Biochemist: This site on ParE, a plasmid stabilization system protein from Prosthecobacter, sets acidic side chains beside greasy ones along a helix. How does a nanobody cover the nonpolar surface without stranding those charges away from water?

The target sequence is: MGKKIIIIPEAQVDLEEIAEFYEEQELGLGAEVYEFLETHIDALLITGGLHPIHHRMHRLVVLGRFPYFTVHYRLINDGIVVLMVLDQRRDPLYNLQKLRRII

The starting nanobody is: QVQLQESGGGLVQPGGSLRLSCAASGLSIEGQIMSWYRQAPGKERELVATTVANDANAQYADSVKGRFTISRDNAKNTVSLQMNSLKPEDTAVYYCNLLLSRGYKNEEYWGQGTQVTVSS

In silico complex, binder last:
Amino acid sequence: MGKKIIIIPEAQVDLEEIAEFYEEQELGLGAEVYEFLETHIDALLITGGLHPIHHRMHRLVVLGRFPYFTVHYRLINDGIVVLMVLDQRRDPLYNLQKLRRII
Amino acid sequence: QVQLQESGGGLVQPGGSLRLSCAASGLSIEGQIMSWYRQAPGKERELVATTVANDANAQYADSVKGRFTISRDNAKNTVSLQMNSLKPEDTAVYYCNLLLSRGYKNEEYWGQGTQVTVSS
């Protein structure tokens, strides 16, 4: 159980941008979405590696209260590296530009 | 103090069903990562099923997919495992697990386990 989760700085920015976007829609919603995503990311300590590969990363399709996010990650020696968090309701060009980070 | 207590194990014939229950105390399971694991004698403990918060996307080991269903009841602070079409290879001690989601911390709690034996 020495597994760990690493969120790279770029993916941390993804989470923050998501929280800001949802906070603008409703006070407190940004915090709720952020905590929701953190819980699903933490579950990768258990389920990491079980999700199909897309664009050379495992892709977790997040379901539940906010069912529009994907978490993109890779396995490392004793853990998970979260590389990207996408909101599938955002502009496709915005999401495509983020996918360039894996080149 | 967080405590997990499994129940519902027993002896059952192949093709039968059992429902395991895990009662949690000391912490609400709402919003937490709950899992069932099992361990057969001489084997490593293996994940059987997991559920995240109240998420509909429960994850299952391939060996139990389609036969087992994890569910939770936040009001009763319990998580359950419905096991159908049981096979001798499902024989194991089944453990309830809680992974506390606290900003990437790796804190876990385990029950003492309940024995499931599938035998003719």
């Amino acid at each position: 159980m020495g597994k760990k989760i690493i969120i790279i700085p770029e993916a941390q920015v993804d989470l923050e941008e998501i929280a800001e976007f949802y906070e603008e829609q409703e006070l407190g919603l940004g915090a709720e979405v952020y905590e929701f995503l953190e819980t699903h990311i933490d579950a990768l300590l258990i389920t990491g590696g079980l999700h199909p590969i897309h664009h050379r990363m495992h892709r977790l399709v997040v379901l539940g209260r906010f069912p529009y996010f994907t978490v993109h990650y890779r396995l490392i020696n004793d853990g998970i590296v979260v590389l990207m968090v996408l909101d599938q309701r955002r502009d496709p060009l915005y999401n495509l530009q983020k996918l360039r980070r894996i080149i | 103090q967080v405590q997990l207590q499994e129940s519902g194990g027993g002896l059952v014939q192949p093709g039968g069903s059992l429902r395991l229950s895990c009662a949690a105390s000391g912490l609400s399971i709402e919003g937490q990562i709950m899992s069932w694991y099992r361990q057969a004698p001489g084997k490593e403990r293996e994940l059987v099923a997991t559920t995240v918060a109240n998420d509909a996307n429960a994850q299952y080991a391939d060996s139990v997919k389609g036969r087992f269903t994890i569910s939770r009841d936040n009001a009763k602070n319990t998580v359950s495992l419905q096991m159908n079409s049981l096979k001798p290879e499902d024989t194991a001690v089944y453990y309830c697990n809680l992974l506390l989601s606290r900003g990437y911390k790796n804190e876990e709690y385990w029950g003492q386990g309940t024995q499931v034996t599938v035998s003719s």

Structural biologist: All the structures and binding outcomes here come from computation, not measurement. Numbering runs sequentially along each chain, with no antibody scheme. Each candidate is compared with the parent, the best design so far.

Biochemist: What does S101T do in the nanobody's CDR3?

Structural biologist: S101 lies against target D42 and hydrogen-bonds to it. The mutation is predicted to weaken binding. Threonine keeps that bond, and binder R102 gains salt bridges to target E38 and D42, while binder E108 leaves target M1. These contacts don't readily explain the decline.

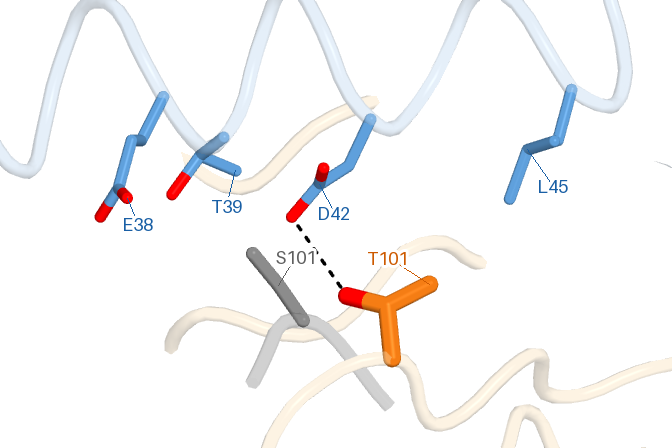
S101T near target E38, T39, D42 and L45, with the old side chain gray, the new one orange and target residues blue. The close-ups each come from a single predicted structure, whose polar contacts are dashed; a bond that most other predictions lack is treated as absent in the text.

Biochemist: And I33L/T50S?

Structural biologist: I33 in CDR1 rests on target T39, D42 and A43, and T50 in CDR2 on target I46 and T47. Predicted binding is much weaker, with no reliable pose. The helix may demand precise side-chain shapes, but either mutation could be responsible.

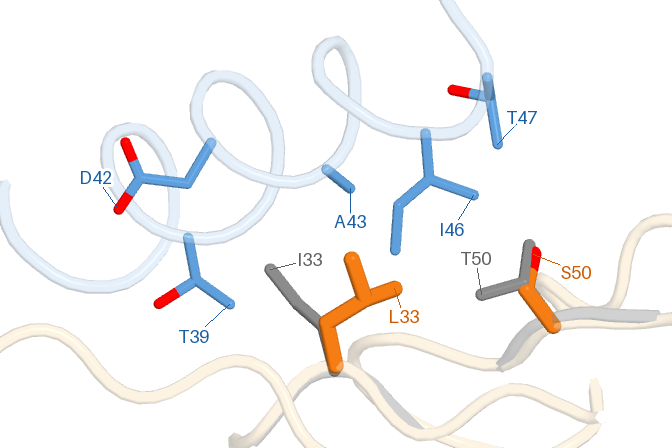
I33L/T50S laid onto the parent's pose, beside target T39, D42, A43, I46 and T47.

Biochemist: What about I33E/N57T?

Structural biologist: I33 covers the helix, while N57 in CDR2 touches target L63. The pair is computed to be highly unfavorable, and its placement is uncertain. Glutamate might repel target D42, though its effect isn't isolated.

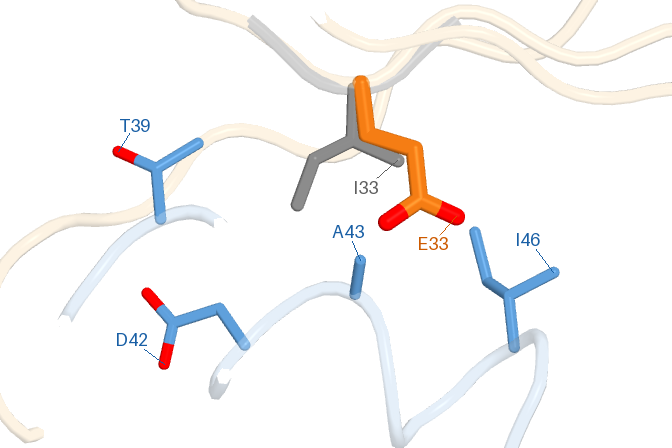
I33E overlaid on the parent's pose, near target T39, D42 and A43.

Biochemist: Does I33Y change things?

Structural biologist: It replaces the same contacts with target T39, D42 and A43. It is predicted to weaken binding greatly, leaving no trustworthy pose. This single mutation suggests that isoleucine's particular shape suits the spot.

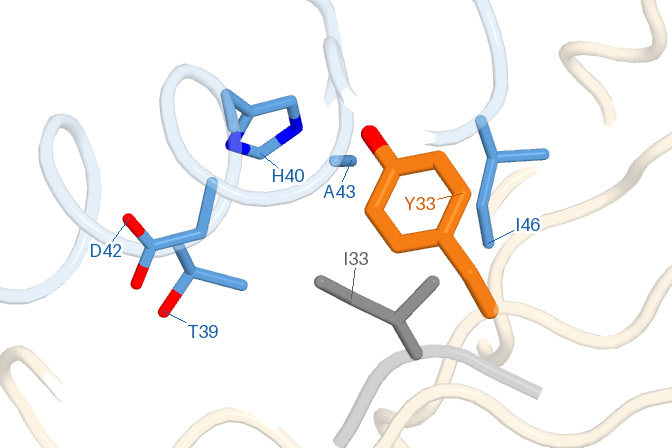
I33Y beside target T39, H40, D42 and A43.

Biochemist: How does T50F fare?

Structural biologist: T50 meets target I46 and T47. Predicted binding is far weaker, and the complex cannot be modelled confidently. A phenyl ring probably needs more room than this end of the helix allows.

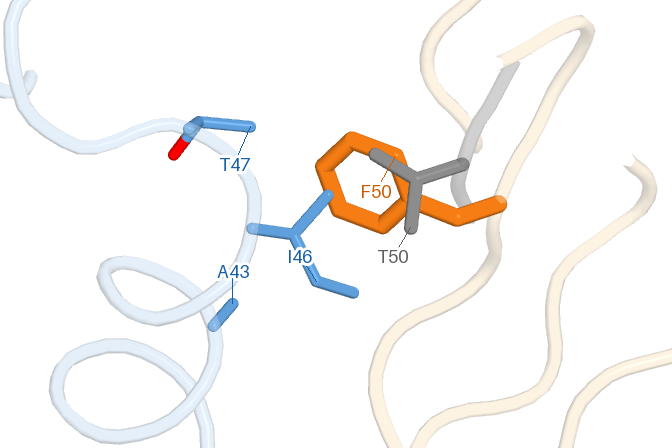
T50F near target A43, I46 and T47.

Biochemist: What happens with Y104F/N106Y in CDR3?

Structural biologist: Y104 contacts target I5, I7 and I41, while N106 only grazes target M1, K3 and L45. The pair is computed to be unfavorable. F104 meets target I7, E38 and I41, and its backbone hydrogen-bonds to target D42. Y106 bonds to the backbone of target K3 and leans on L45. Binder D55 also reaches target G64. Lost contacts with target I5 and M1 may outweigh these gains, but the cause is unclear.

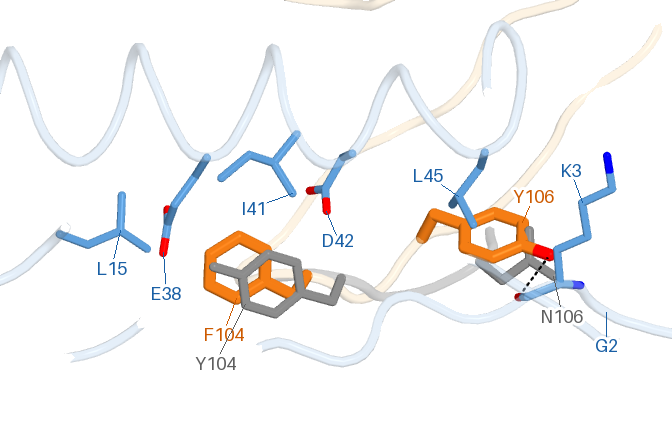
Y104F/N106Y with target K3, E38, I41, D42 and L45.

Biochemist: And D55T/S101Y?

Structural biologist: D55 in CDR2 has no consistent partner, whereas S101 bonds to target D42. Predicted binding is much weaker, without a dependable pose. Tyrosine could crowd the helix, although D55T may contribute.

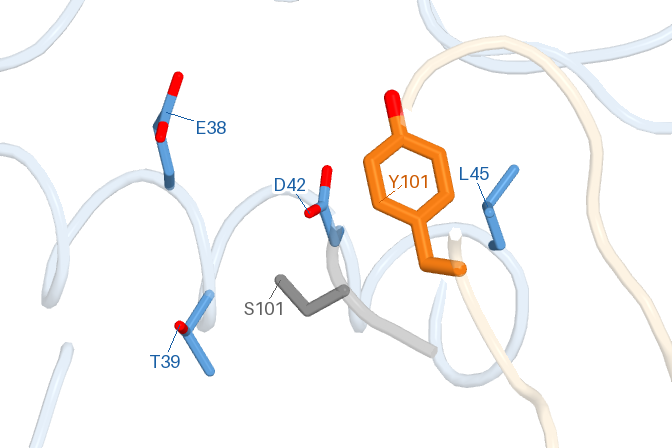
S101Y near target E38, T39, D42 and L45.

Biochemist: What does L99F do?

Structural biologist: L99 in CDR3 sits against target L45 and I46. The mutation is predicted to weaken binding. Phenylalanine touches the same pair, so leucine may simply fit this nonpolar patch better.

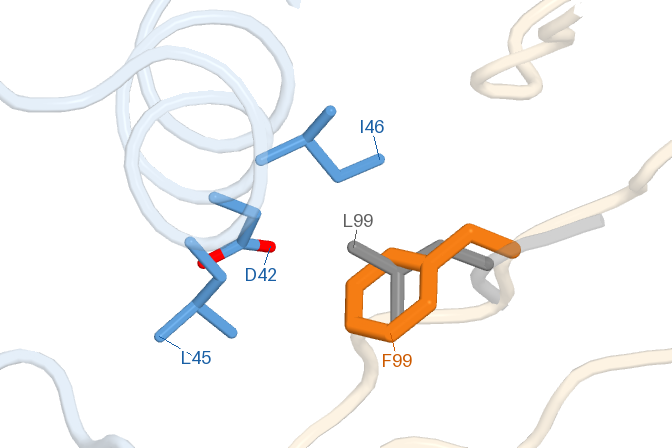
L99F beside target D42, L45 and I46.

Biochemist: How about G31R/A53Y?

Structural biologist: G31 in CDR1 just brushes target T39, and A53 in CDR2 has no lasting contact. Predicted binding is stronger, and this candidate becomes the parent. R31 forms a salt bridge with target E35, while Y53 lies on target F36 and T39. Charge pairing and aromatic packing could both help, but their contributions aren't separated.

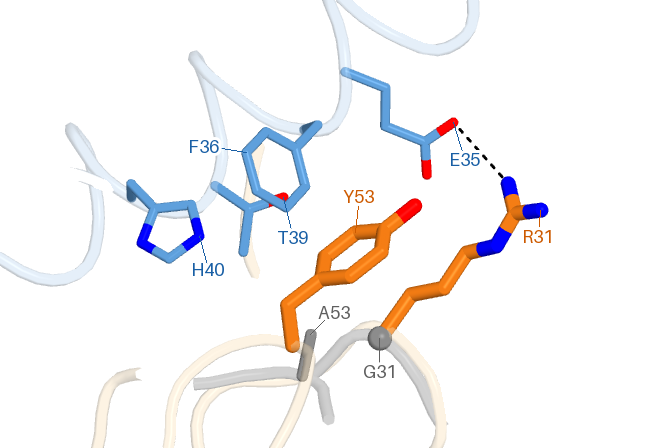
G31R/A53Y with target E35, F36, T39 and H40.

Biochemist: What does N54D do on that parent?

Structural biologist: N54 in CDR2 has no regular contact with the target. The mutation is computed to be highly favorable and joins G31R/A53Y in the parent. D54 hydrogen-bonds to the backbone of target R65, plausibly anchoring that loop. Binder R31 now also lies near target R65, and the added negative charge may ease their repulsion.

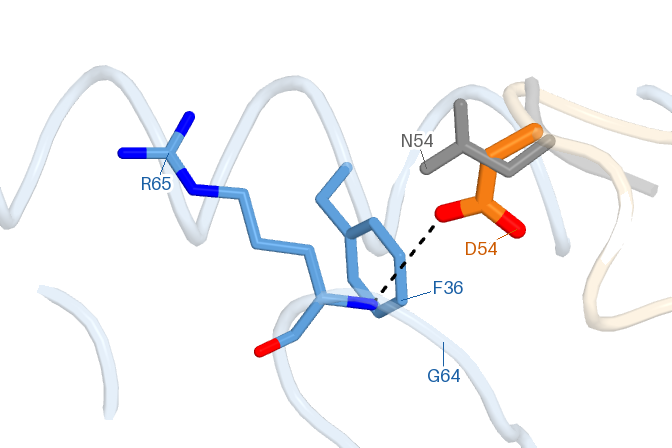
N54D near target F36, G64 and R65.

Biochemist: And S101E?

Structural biologist: In this parent, S101 touches target T39 and bonds to D42. Predicted binding is far weaker. Glutamate presses against target D42, probably trading a hydrogen bond for repulsion between carboxylates.

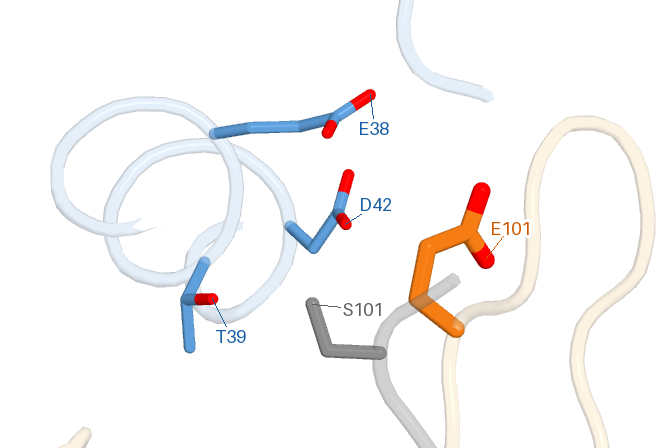
S101E beside target E38, T39 and D42.

Biochemist: What about S35R in CDR1?

Structural biologist: S35 makes only glancing contact with target I46. The mutation is predicted to weaken binding sharply, and no convincing pose emerges. A long, charged side chain is probably hard to accommodate beside that greasy residue.

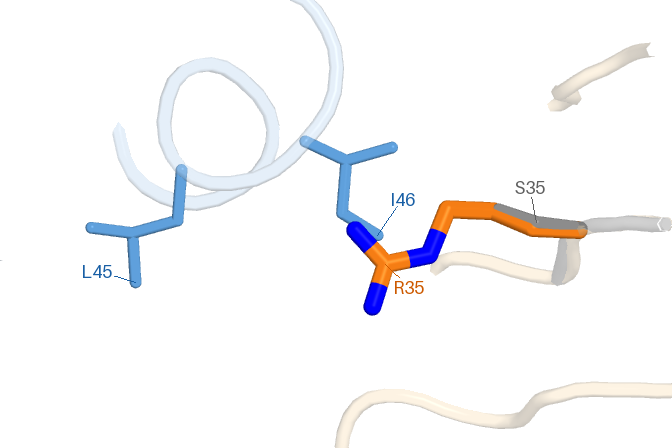
S35R laid onto the parent's pose, near target L45 and I46.

Biochemist: How does R102K compare?

Structural biologist: R102 in CDR3 scarcely reaches target D42. Predicted binding is about the same, so the parent stays. Lysine finds no steady partner, suggesting that this side chain contributes little.

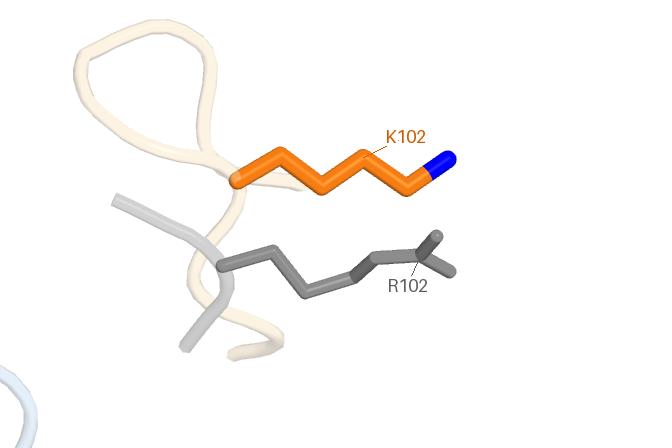
R102K, with no target residue close enough to draw.

Biochemist: What happens with Y53H/L99H?

Structural biologist: Y53 covers target F36 and T39, and L99 covers target L45 and I46. The pair is computed to be very unfavorable. H53 keeps its partners and adds a hydrogen bond to target E35, and binder Y104 picks up target I5 and I7, but H99 loses target L45. Polar histidine may suit that nonpolar patch poorly, though neither mutation can be blamed alone.

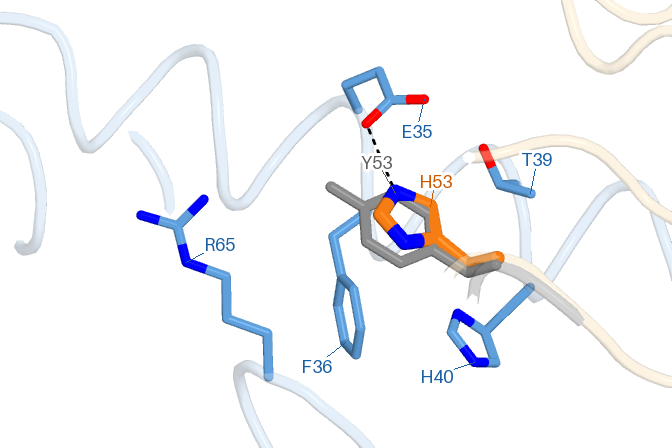
Y53H with target E35, F36 and T39.

Biochemist: And N57K?

Structural biologist: N57 now touches target H40 and L63 and hydrogen-bonds to the L63 backbone. Predicted binding is much weaker. Lysine still meets target L63 but loses the bond and the H40 contact, and binder A56 slips off target L63. Asparagine's short amide probably helps seat CDR2 against this loop.

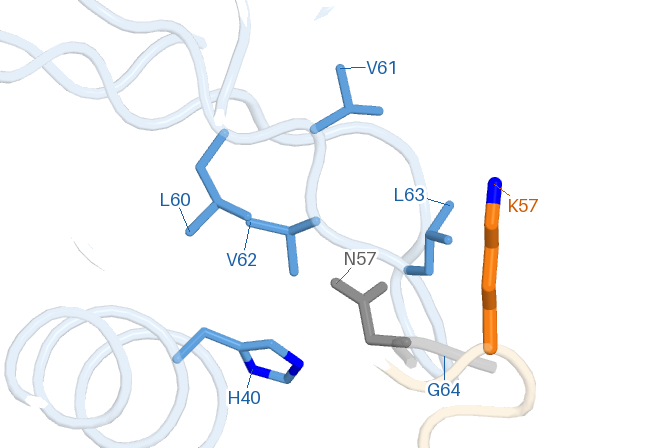
N57K near target H40, V62, L63 and G64.

Biochemist: What does S35K/S101G do?

Structural biologist: S35 skims target I46, while S101 engages target T39 and D42. The pair is predicted to weaken binding greatly, with no reliable placement. Lysine may be as awkward as arginine was, and glycine removes a bonding hydroxyl. Either could account for the result.

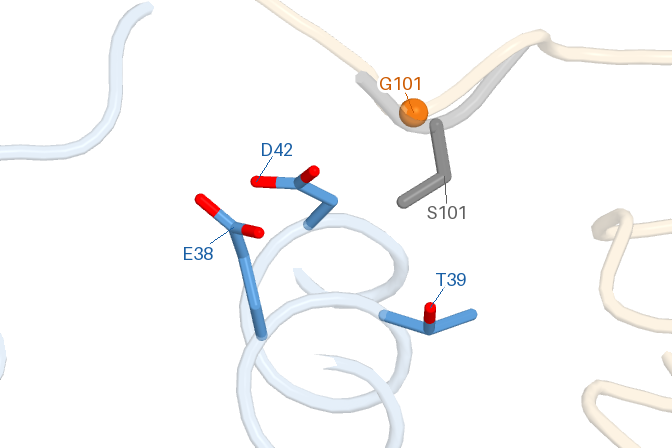
S101G overlaid on the parent's pose, beside target E38, T39 and D42.

Biochemist: How about N106Q?

Structural biologist: N106 rests on target L45 in this parent. The mutation is computed to be roughly neutral and isn't kept. Glutamine makes the same contact, so the extra length appears tolerated.

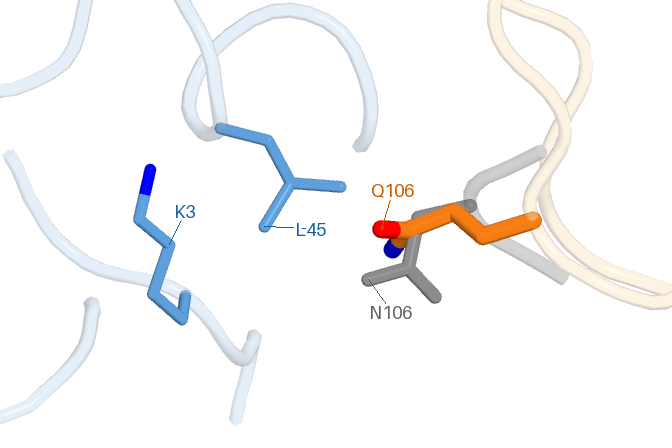
N106Q near target K3 and L45.

Biochemist: And R102P?

Structural biologist: R102 has just its faint contact with target D42. Predicted binding is essentially unchanged, and the parent stays. Proline touches target E38, and a positive charge here seems dispensable.

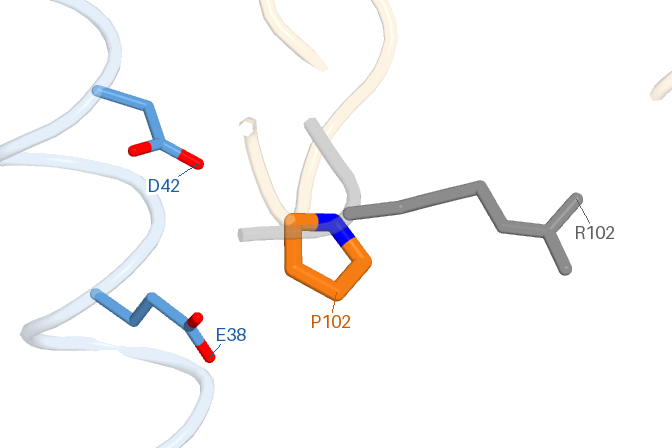
R102P beside target E38 and D42.

Biochemist: What does G103L do?

Structural biologist: G103 in CDR3 has no persistent target contact. The mutation is predicted to leave binding about the same and isn't carried forward. Leucine finds no partner either, which likely explains the tolerance.

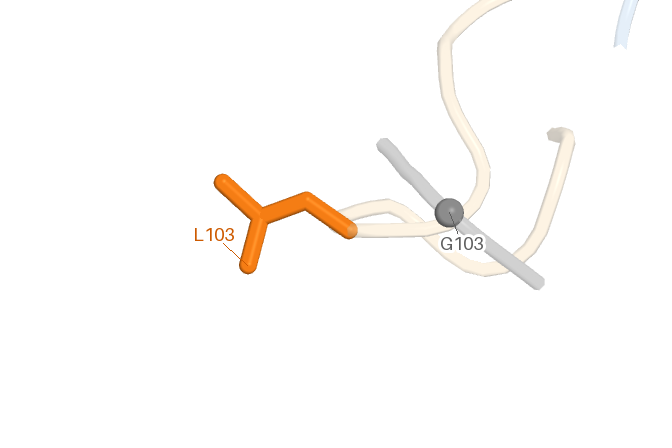
G103L, with the parent laid onto the new pose and no target residue close enough to draw.

Biochemist: Which design is best overall?

Structural biologist: It is G31R/A53Y/N54D, whose predicted binding is far stronger than the starting nanobody's and whose interface is modelled with confidence.

Its sequence is: QVQLQESGGGLVQPGGSLRLSCAASGLSIERQIMSWYRQAPGKERELVATTVYDDANAQYADSVKGRFTISRDNAKNTVSLQMNSLKPEDTAVYYCNLLLSRGYKNEEYWGQGTQVTVSS

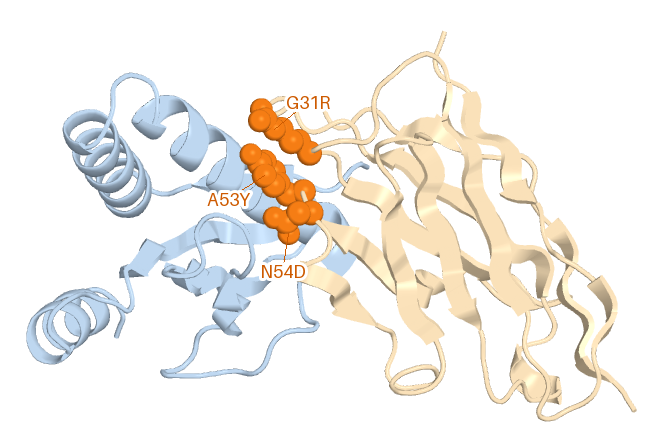
The whole final complex, with the target pale blue, the binder pale orange and the G31R/A53Y/N54D side chains as orange spheres.

Biochemist: So what does this target want from a binder?

Structural biologist: The predictions favor closely fitting, uncharged side chains over the middle and end of the helix. Binder I33 and V52 cover target T39 and A43, while binder L47, T50, Q59 and L99 cover target L45 to T47. Serine is the preferred residue among those tried at binder position 101, offering target D42 a small hydrogen-bond partner.

Around that core, they favor R31 and Y53 together, a cation for target E35 and an aromatic ring for target F36. The neighboring target loop takes short polar side chains, with binder D54 and N57 bonding to its backbone. Binder positions 102, 103 and 106 tolerate the single mutations tried, without gain.

The predictions argue against replacing I33 or N57, putting aromatic rings at binder positions 50 or 99, placing long cations at binder position 35, or setting a carboxylate against target D42.